# A minibinder against a MarR family regulator

The starting design is a helical minibinder of 92 residues that lays its third helix across a MarR family DNA-binding transcriptional regulator from Microlunatus. Every structure and every verdict on binding here comes from computation, with no experiment behind it.

Target sequence: MTVRSQAELTIRDRFQQLVPQMILLHERVAKEMGLSAVALQALHLIDLHDGPISPTELSKSSGLPRSTVARVLAALESDGYVRRTEVPGDGRRALISSAPKARTVGTRFDLYADAMRAVSADFSATELAVIARYWDALLQAVEDRAADN

Starting design: MSSAEEIERLLEEFRRGLAEYQRTGSSEALDALQEIARRLAEASGDEREAFYYTNLKNAIQLFALIAPDPFSAYSQISNLFNRLAEEARRGR

Structure prediction before any mutation:
Amino acid sequence: MTVRSQAELTIRDRFQQLVPQMILLHERVAKEMGLSAVALQALHLIDLHDGPISPTELSKSSGLPRSTVARVLAALESDGYVRRTEVPGDGRRALISSAPKARTVGTRFDLYADAMRAVSADFSATELAVIARYWDALLQAVEDRAADN
Amino acid sequence: MSSAEEIERLLEEFRRGLAEYQRTGSSEALDALQEIARRLAEASGDEREAFYYTNLKNAIQLFALIAPDPFSAYSQISNLFNRLAEEARRGR
């Protein structure tokens, strides 16, 4: 096995090991915050979206069923994490954005971000730039496949 | 049918779909697995269960993208399904 082939297998294997761990970590963080796991997932995606997001867009980007999205958004709005704005000329269509209370979510993630920073400290700026480029390419590939309904 | 009965039926359907994907490696069998995971999330009466099955659906797509062949993808999908279904069942 070549050095290149060994590296590719290792990267793939570690990524596949990470998937269930990240899912379970997300659920644990949500529980610590008193949020459902789907509510935390939705809130994160709302915060990452460039501008307000529609419930339909949120359902597509999260993979959550529309009925789940509707229930989750009602709860998040009631709890003050998101706000709803009407589409001009059509009050039945609404867009969703983060409200200031959503910042408390970020502070709970700080402990996990510290661990990531500690890991990164062992890498040079050049190495981190290469790693970032790899992740950008991977995320683009995943997004291209997700757009194919 | 109750939510619990529908969930059990869909879990068995997913297991049969895994066997079909293992046998064929076809994109059609892979698409069927994603659809069953979507239906599991919709049928879940519990947002925790819906979270696990939604992420199963999303991860099937990811594993198929990065795996070198359908056999490798099958192994990872099967392992993830068993882990997430068990976590969803525990409830708390």
């Amino acid at each position: 096995m070549t050095v290149r082939s060994q590296a590719e297998l290792t990267i793939r294997d570690r990524f596949q090991q990470l998937v269930p761990q990240m899912i379970l970590l997300h659920e644990r963080v949500a529980k610590e915050m008193g949020l459902s796991a789907v509510a935390l997932q939705a809130l994160h995606l709302i915060d990452l979206h460039d501008g307000p997001i529609s419930p339909t867009e949120l359902s597509k980007s999260s993979g959550l069923p529309r009925s789940t999205v509707a229930r989750v958004l009602a709860a998040l709005e009631s709890d003050g994490y998101v706000r709803r704005t009407e589409v001009p000329g059509d009050g039945r269509r609404a867009l969703i954005s983060s409200a200031p209370k959503a910042r408390t979510v970020g502070t709970r993630f700080d402990l996990y971000a510290d661990a990531m920073r500690a890991v990164s400290a062992d890498f040079s700026a050049t190495e981190l730039a290469v790693i970032a480029r790899y992740w950008d390419a991977l995320l683009q590939a995943v997004e291209d496949r997700a757009a194919d309904n | 049918m109750s939510s619990a009965e529908e969930i059990e039926r869909l879990l068995e359907e997913f297991r049969r779909g895994l066997a079909e994907y293992q046998r064929t490696g076809s994109s059609e069998a892979l698409d069927a697995l994603q659809e069953i995971a979507r239906r599991l999330a919709e049928a879940s009466g519990d947002e925790r269960e819906a979270f696990y099955y939604t992420n199963l659906k999303n991860a099937i797509q990811l594993f198929a993208l990065i795996a070198p062949d359908p056999f490798s993808a099958y192994s990872q999908i099967s392992n993830l399904f068993n882990r997430l279904a068990e976590e969803a069942r525990r409830g708390r």

Binder helix 3 runs from target S36 and V38, past I23 and the loop from S62 to P65, to F15 and the helix carrying R145. Binder helix 4 lies alongside, against target Q16, P20, I23 and L24, while helix 2 reaches target P65. Binder R48 forms a salt bridge with target E27.

## Helix 4 beside target L24

Trial 1 is R83I, which, introduced into this binder, is a predicted improvement for binding. The arginine on helix 4 only grazes target L24, whereas isoleucine settles against it. A branched hydrocarbon is probably a better neighbor for leucine than a flexible, charged side chain. R83I enters the working design.

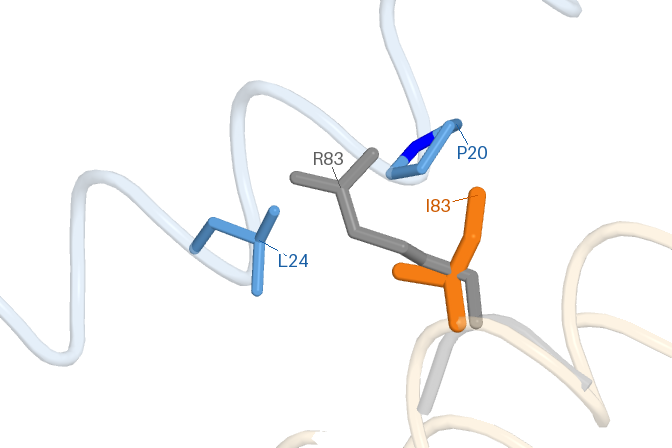
R83I beside target P20 and L24, with the old side chain in gray, the new one in orange and target residues in blue. Here and below, any dashes link polar atoms that lie close in one sampled model; the description keeps to bonds found in a majority of the models.

## The start of helix 3

Trial 2 is E47D, and for this variant the computed affinity improves. Like the glutamate, aspartate hydrogen-bonds to target S36 and rests against S36 and V38, but it adds a salt bridge to target R71. Binder K57 also gains a hydrogen bond to the backbone of target G63. Since the charge is the same, the benefit likely lies in where the shorter side chain holds its carboxylate. The swap is kept.

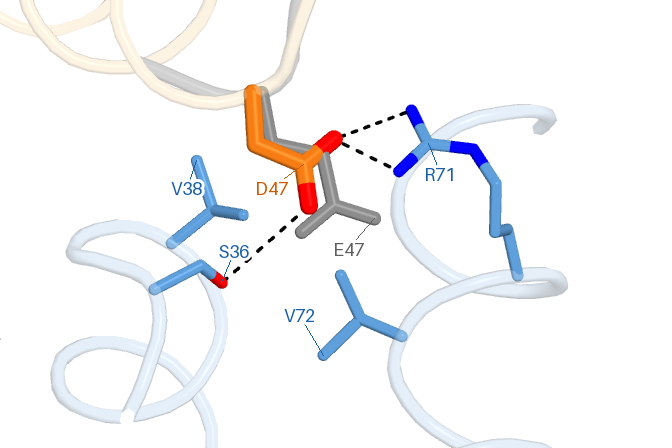
E47D among target S36, V38, R71 and V72.

In trial 3, the Y52E mutant is expected to bind far less avidly than the working design. Tyrosine lies across target I23, L24 and E27. Glutamate gives up that packing and puts a negative charge near E27, which plausibly repels it. Binder D47 also shifts from target S36 and V38 toward T68, R71 and V72, losing its hydrogen bond. Y52 stays.

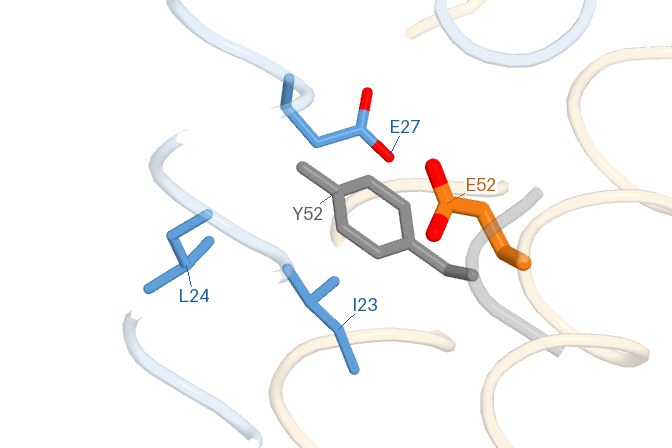
Y52E facing target I23, L24 and E27.

Trial 4, F51Y, is predicted to be affinity-enhancing. The phenylalanine ring sits among target I23, H26, E27, A37, V38 and Q41. Tyrosine keeps most of this packing and adds a hydrogen bond to the backbone of I23. The hydroxyl probably helps by anchoring a ring that already fits. The working design takes on F51Y.

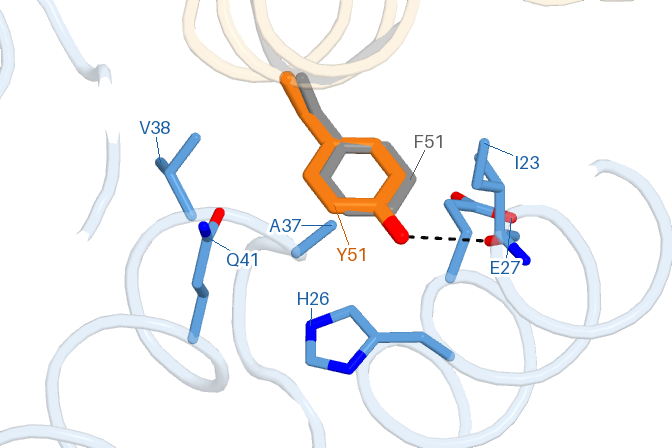
F51Y surrounded by target I23, H26, E27, A37, V38 and Q41.

## The far end of helix 3, helix 4 and the loops

In trial 5, the modelled affinity of S75R, set against the working design, comes out even. Neither serine nor arginine makes a lasting target contact from this spot on helix 4, so the added charge has no evident partner. The swap is not kept.

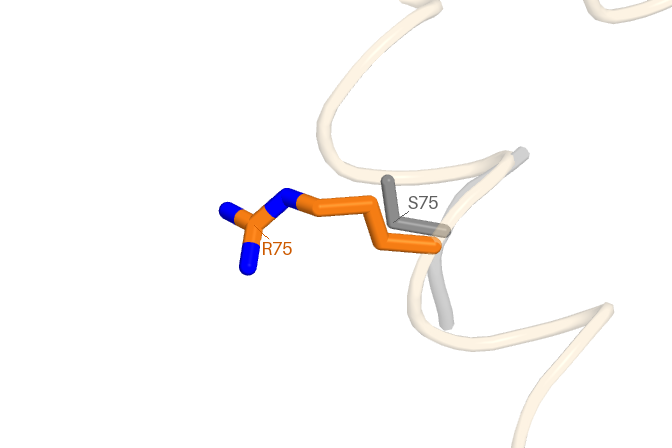
S75R, with no target residue near enough to be drawn.

Trial 6 is P68V, and the binder's predicted hold on the target is unchanged. Proline, in the loop after helix 3, leans on target R12, and valine does likewise. Either small nonpolar residue seems adequate, and P68 remains.

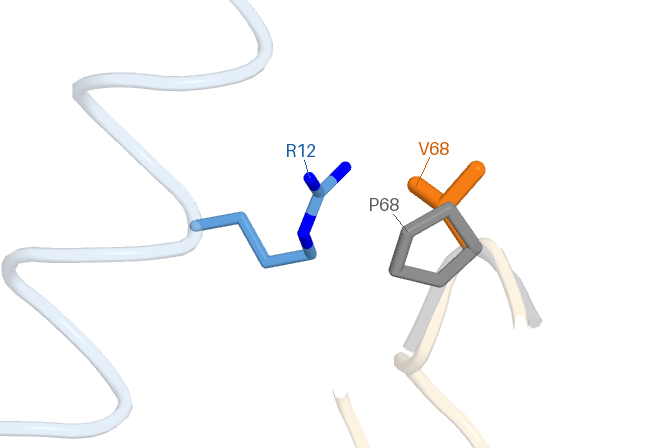
P68V next to target R12.

Trial 7 introduces I66S, a neutral change for computed binding. Isoleucine, late in helix 3, contacts target F15 and Q16, while serine only brushes them and R12. Binder L65 also loses touch with target A141. That these losses carry no clear cost suggests this packing contributes little. The working design keeps I66.

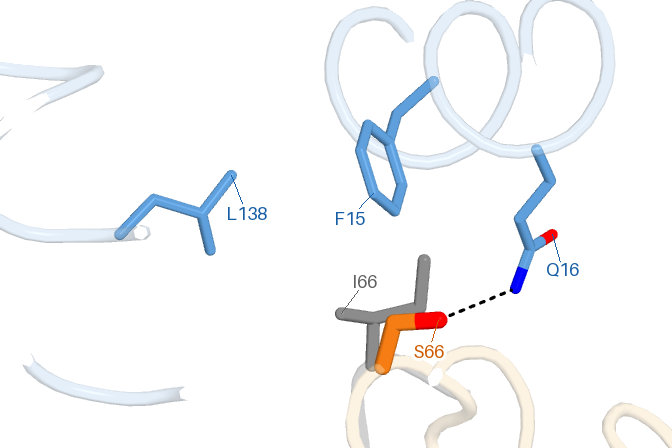
I66S near target F15, Q16 and L138.

For R92W, in trial 8, the predicted affinity holds steady. The binder's terminal arginine lies near the like charge of target K31. Tryptophan removes that pairing but finds no stable contact of its own. Any repulsion at this presumably mobile chain end appears to be minor, and R92 is retained.

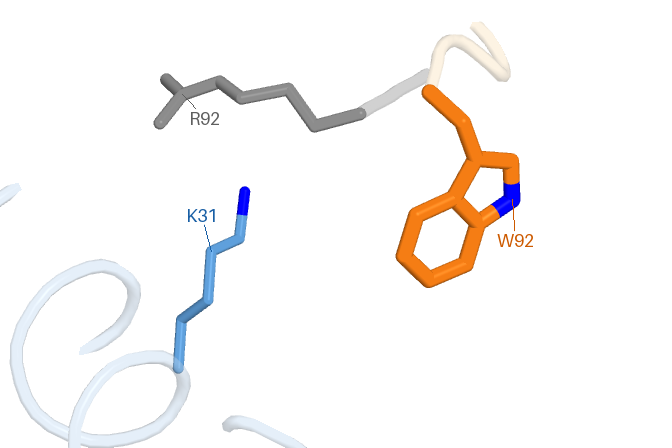
R92W near target K31.

In trial 9, the I66V mutant is expected to bind much as the working design does. Valine, one carbon smaller, still meets target Q16 but no longer lies against F15. As with serine, less bulk here seems to matter little. The swap is set aside.

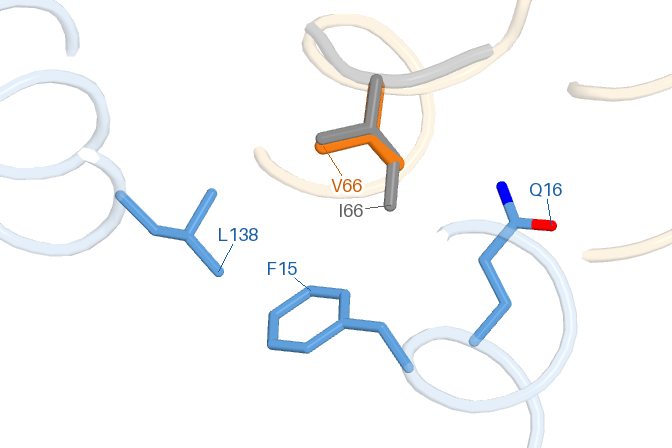
I66V with target F15, Q16 and L138.

Trial 10, L65A, is computed to be affinity-preserving. From helix 3, leucine touches target A141 and V142, whereas alanine touches V142 and R145. Binder I66 loses its contact with target Q16. A methyl group is apparently enough against this target helix, but it brings no gain, so L65 stays.

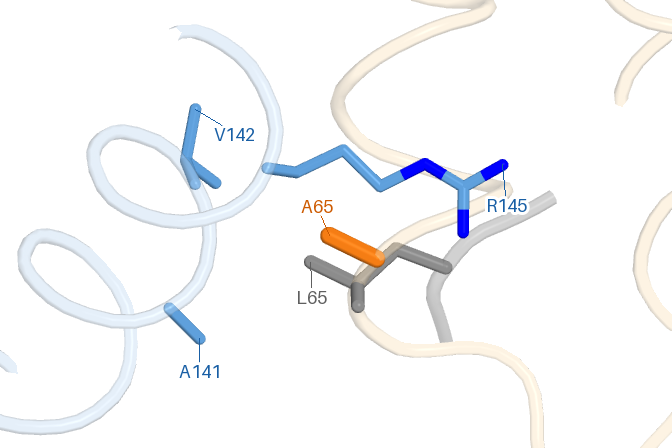
L65A opposite target A141, V142 and R145.

In trial 11, the predicted affinity of Q61M comes out level with the working design. The helix 3 glutamine rests on target R145 and hydrogen-bonds to its backbone. Methionine loses that bond but lies along both R145 and A146. The new packing may offset the loss, or the bond may be worth little. Q61 remains.

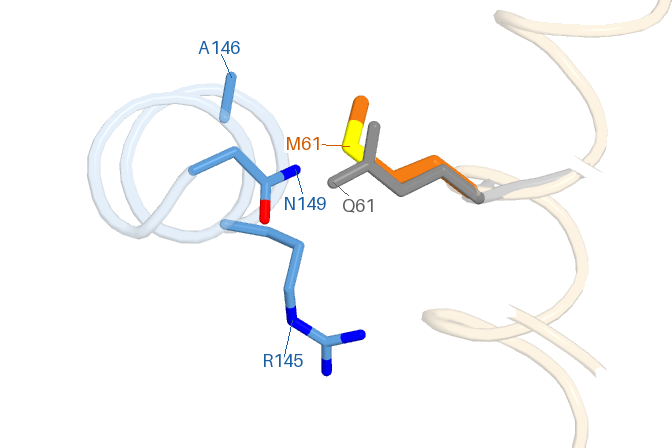
Q61M alongside target R145, A146 and N149.

## Along helix 3 and into helix 4

Trial 12 is A50I, and the binder's modelled hold on the target is stronger. Alanine on helix 3 scarcely reaches target V38, L64 and T68, while isoleucine fits against V38 and P65. Binder N55 gains a hydrogen bond to target Q41, although binder A41, Y51 and L65 lose contact with target P65, V38 and A141, respectively. Filling a hydrophobic gap is the likely benefit, perhaps helped by the new bond. A50I joins the working design.

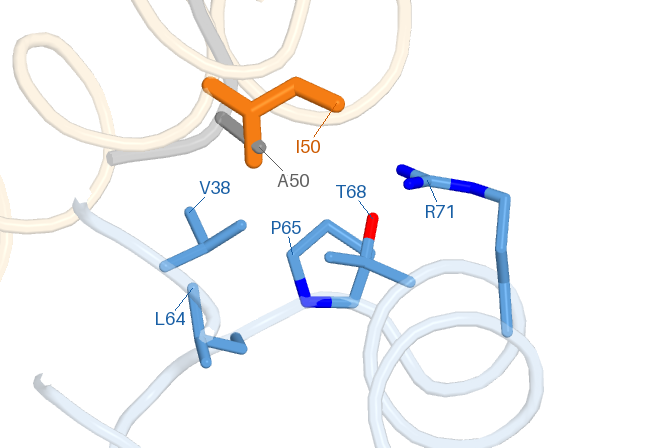
A50I among target V38, L64, P65, T68 and R71.

Introduced in trial 13, Y52L is a neutral change for predicted binding. Leucine only skims target I23, L24 and E27, which the tyrosine covers. Binder Y51 loses contact with target E27, binder N55 loses its bond to target Q41, and binder E87 comes near the like charge of E27. Since all this is tolerated, the large setback from Y52E probably owes more to burdening this site with an acid than to removing the ring. The working design keeps Y52.

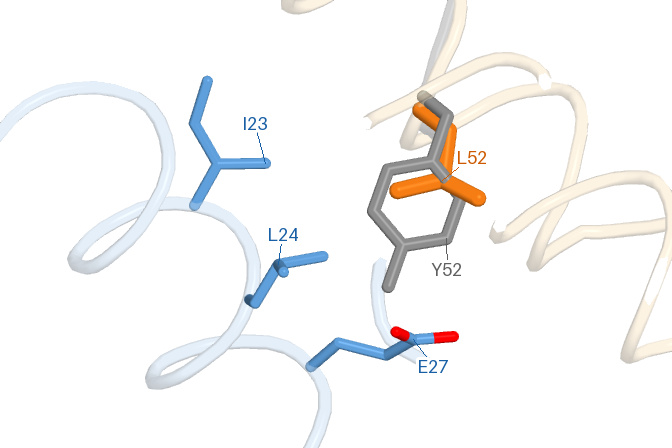
Y52L facing target I23, L24 and E27.

For I66L, in trial 14, the computed affinity stays about where it was. In the current working design, I66 makes only glancing contact with target L138. Leucine reaches target F15, and binder I83 regains contact with target L24. Serine, valine and leucine all fare like isoleucine, so position 66 looks permissive. The swap is not carried forward.

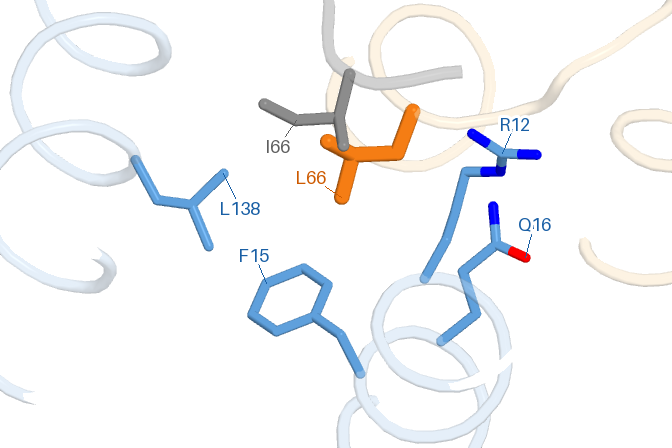
I66L near target R12, F15, Q16 and L138.

In trial 15, the T54L mutant is expected to bind less avidly than the working design. Both side chains sit in the middle of helix 3 against target G63 and L64. With leucine, however, binder N58 loses its hydrogen bond to the backbone of target S62, and binder E42 comes away from target P65. The larger side chain may crowd the target loop and loosen the contacts on either side. T54 stays.

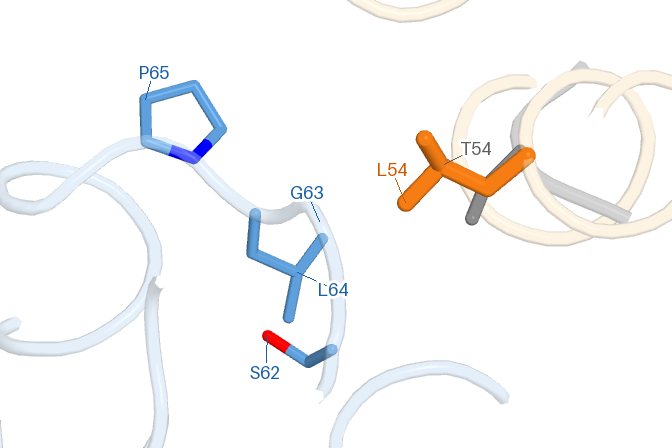
T54L against target S62, G63, L64 and P65.

Trial 16, Y51I, is predicted to be strongly affinity-lowering. Isoleucine contacts target A37, V38 and Q41, but gives up tyrosine's packing against I23, H26 and E27 and its hydrogen bond to the I23 backbone. The bond from binder N55 to target Q41 goes too. Binder Y52 gains a hydrogen bond to target E27 and binder L65 regains target A141, without making up the difference. The short, branched side chain seems unable to span a site that either aromatic ring fills. Y51 is retained.

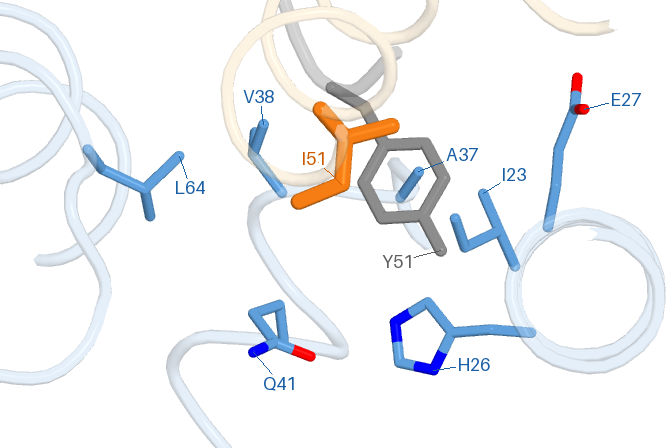
Y51I among target I23, H26, E27, A37, V38, Q41 and L64.

In trial 17, the modelled affinity of S72E comes out even with the working design. Serine, early in helix 4, lightly touches target R12, and glutamate lightly touches target Q16 instead. No salt bridge to R12 appears, which may be why the charge adds nothing. S72 remains.

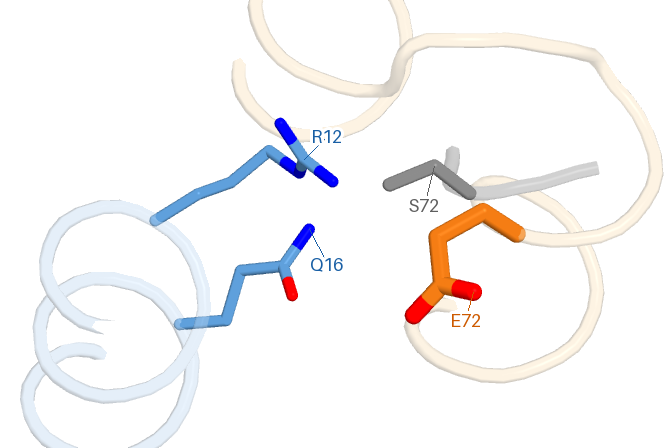
S72E near target R12 and Q16.

## The whole interface

The best design overall is E47D/A50I/F51Y/R83I. It is predicted to bind far better than the starting design, and its interface is modelled with confidence.

Final design: MSSAEEIERLLEEFRRGLAEYQRTGSSEALDALQEIARRLAEASGDDREIYYYTNLKNAIQLFALIAPDPFSAYSQISNLFNILAEEARRGR

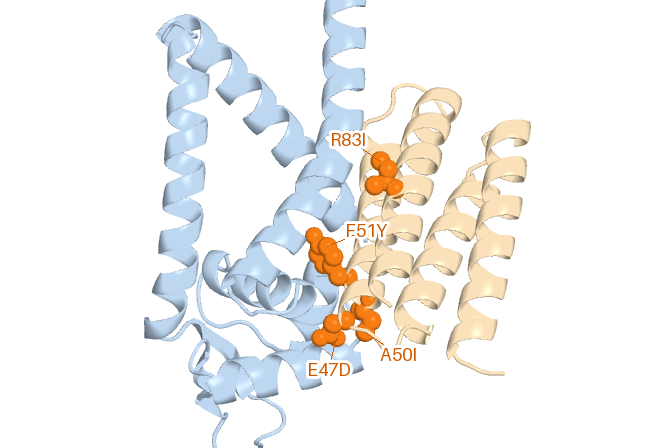
The final complex, with the target in pale blue, the binder in pale orange and the side chains that differ from the start as orange spheres.

The predictions favor a binder anchored by the early part of helix 3. Position 51 does best with an aromatic ring that spans from target A37 to H26, with tyrosine preferred, apparently for its bond to the I23 backbone. Position 47 favors a short acid that can engage both target S36 and R71. Isoleucine suits position 50, against target V38 and P65, and position 83, beside target P20 and L24. Around these, binder R48 pairs with target E27, and binder N55 and N58 hydrogen-bond to target Q41 and the S62 backbone, though no swap tests these residues directly.

The predictions argue against an acid at position 52 beside target E27, leucine's extra bulk at position 54 against the target loop, and trading the ring at position 51 for a short branched chain. They are indifferent to the swaps tried at binder positions 61, 65, 66, 68, 72, 75 and 92. What they reward is close hydrophobic fit and well-placed polar groups around target I23, V38 and R71.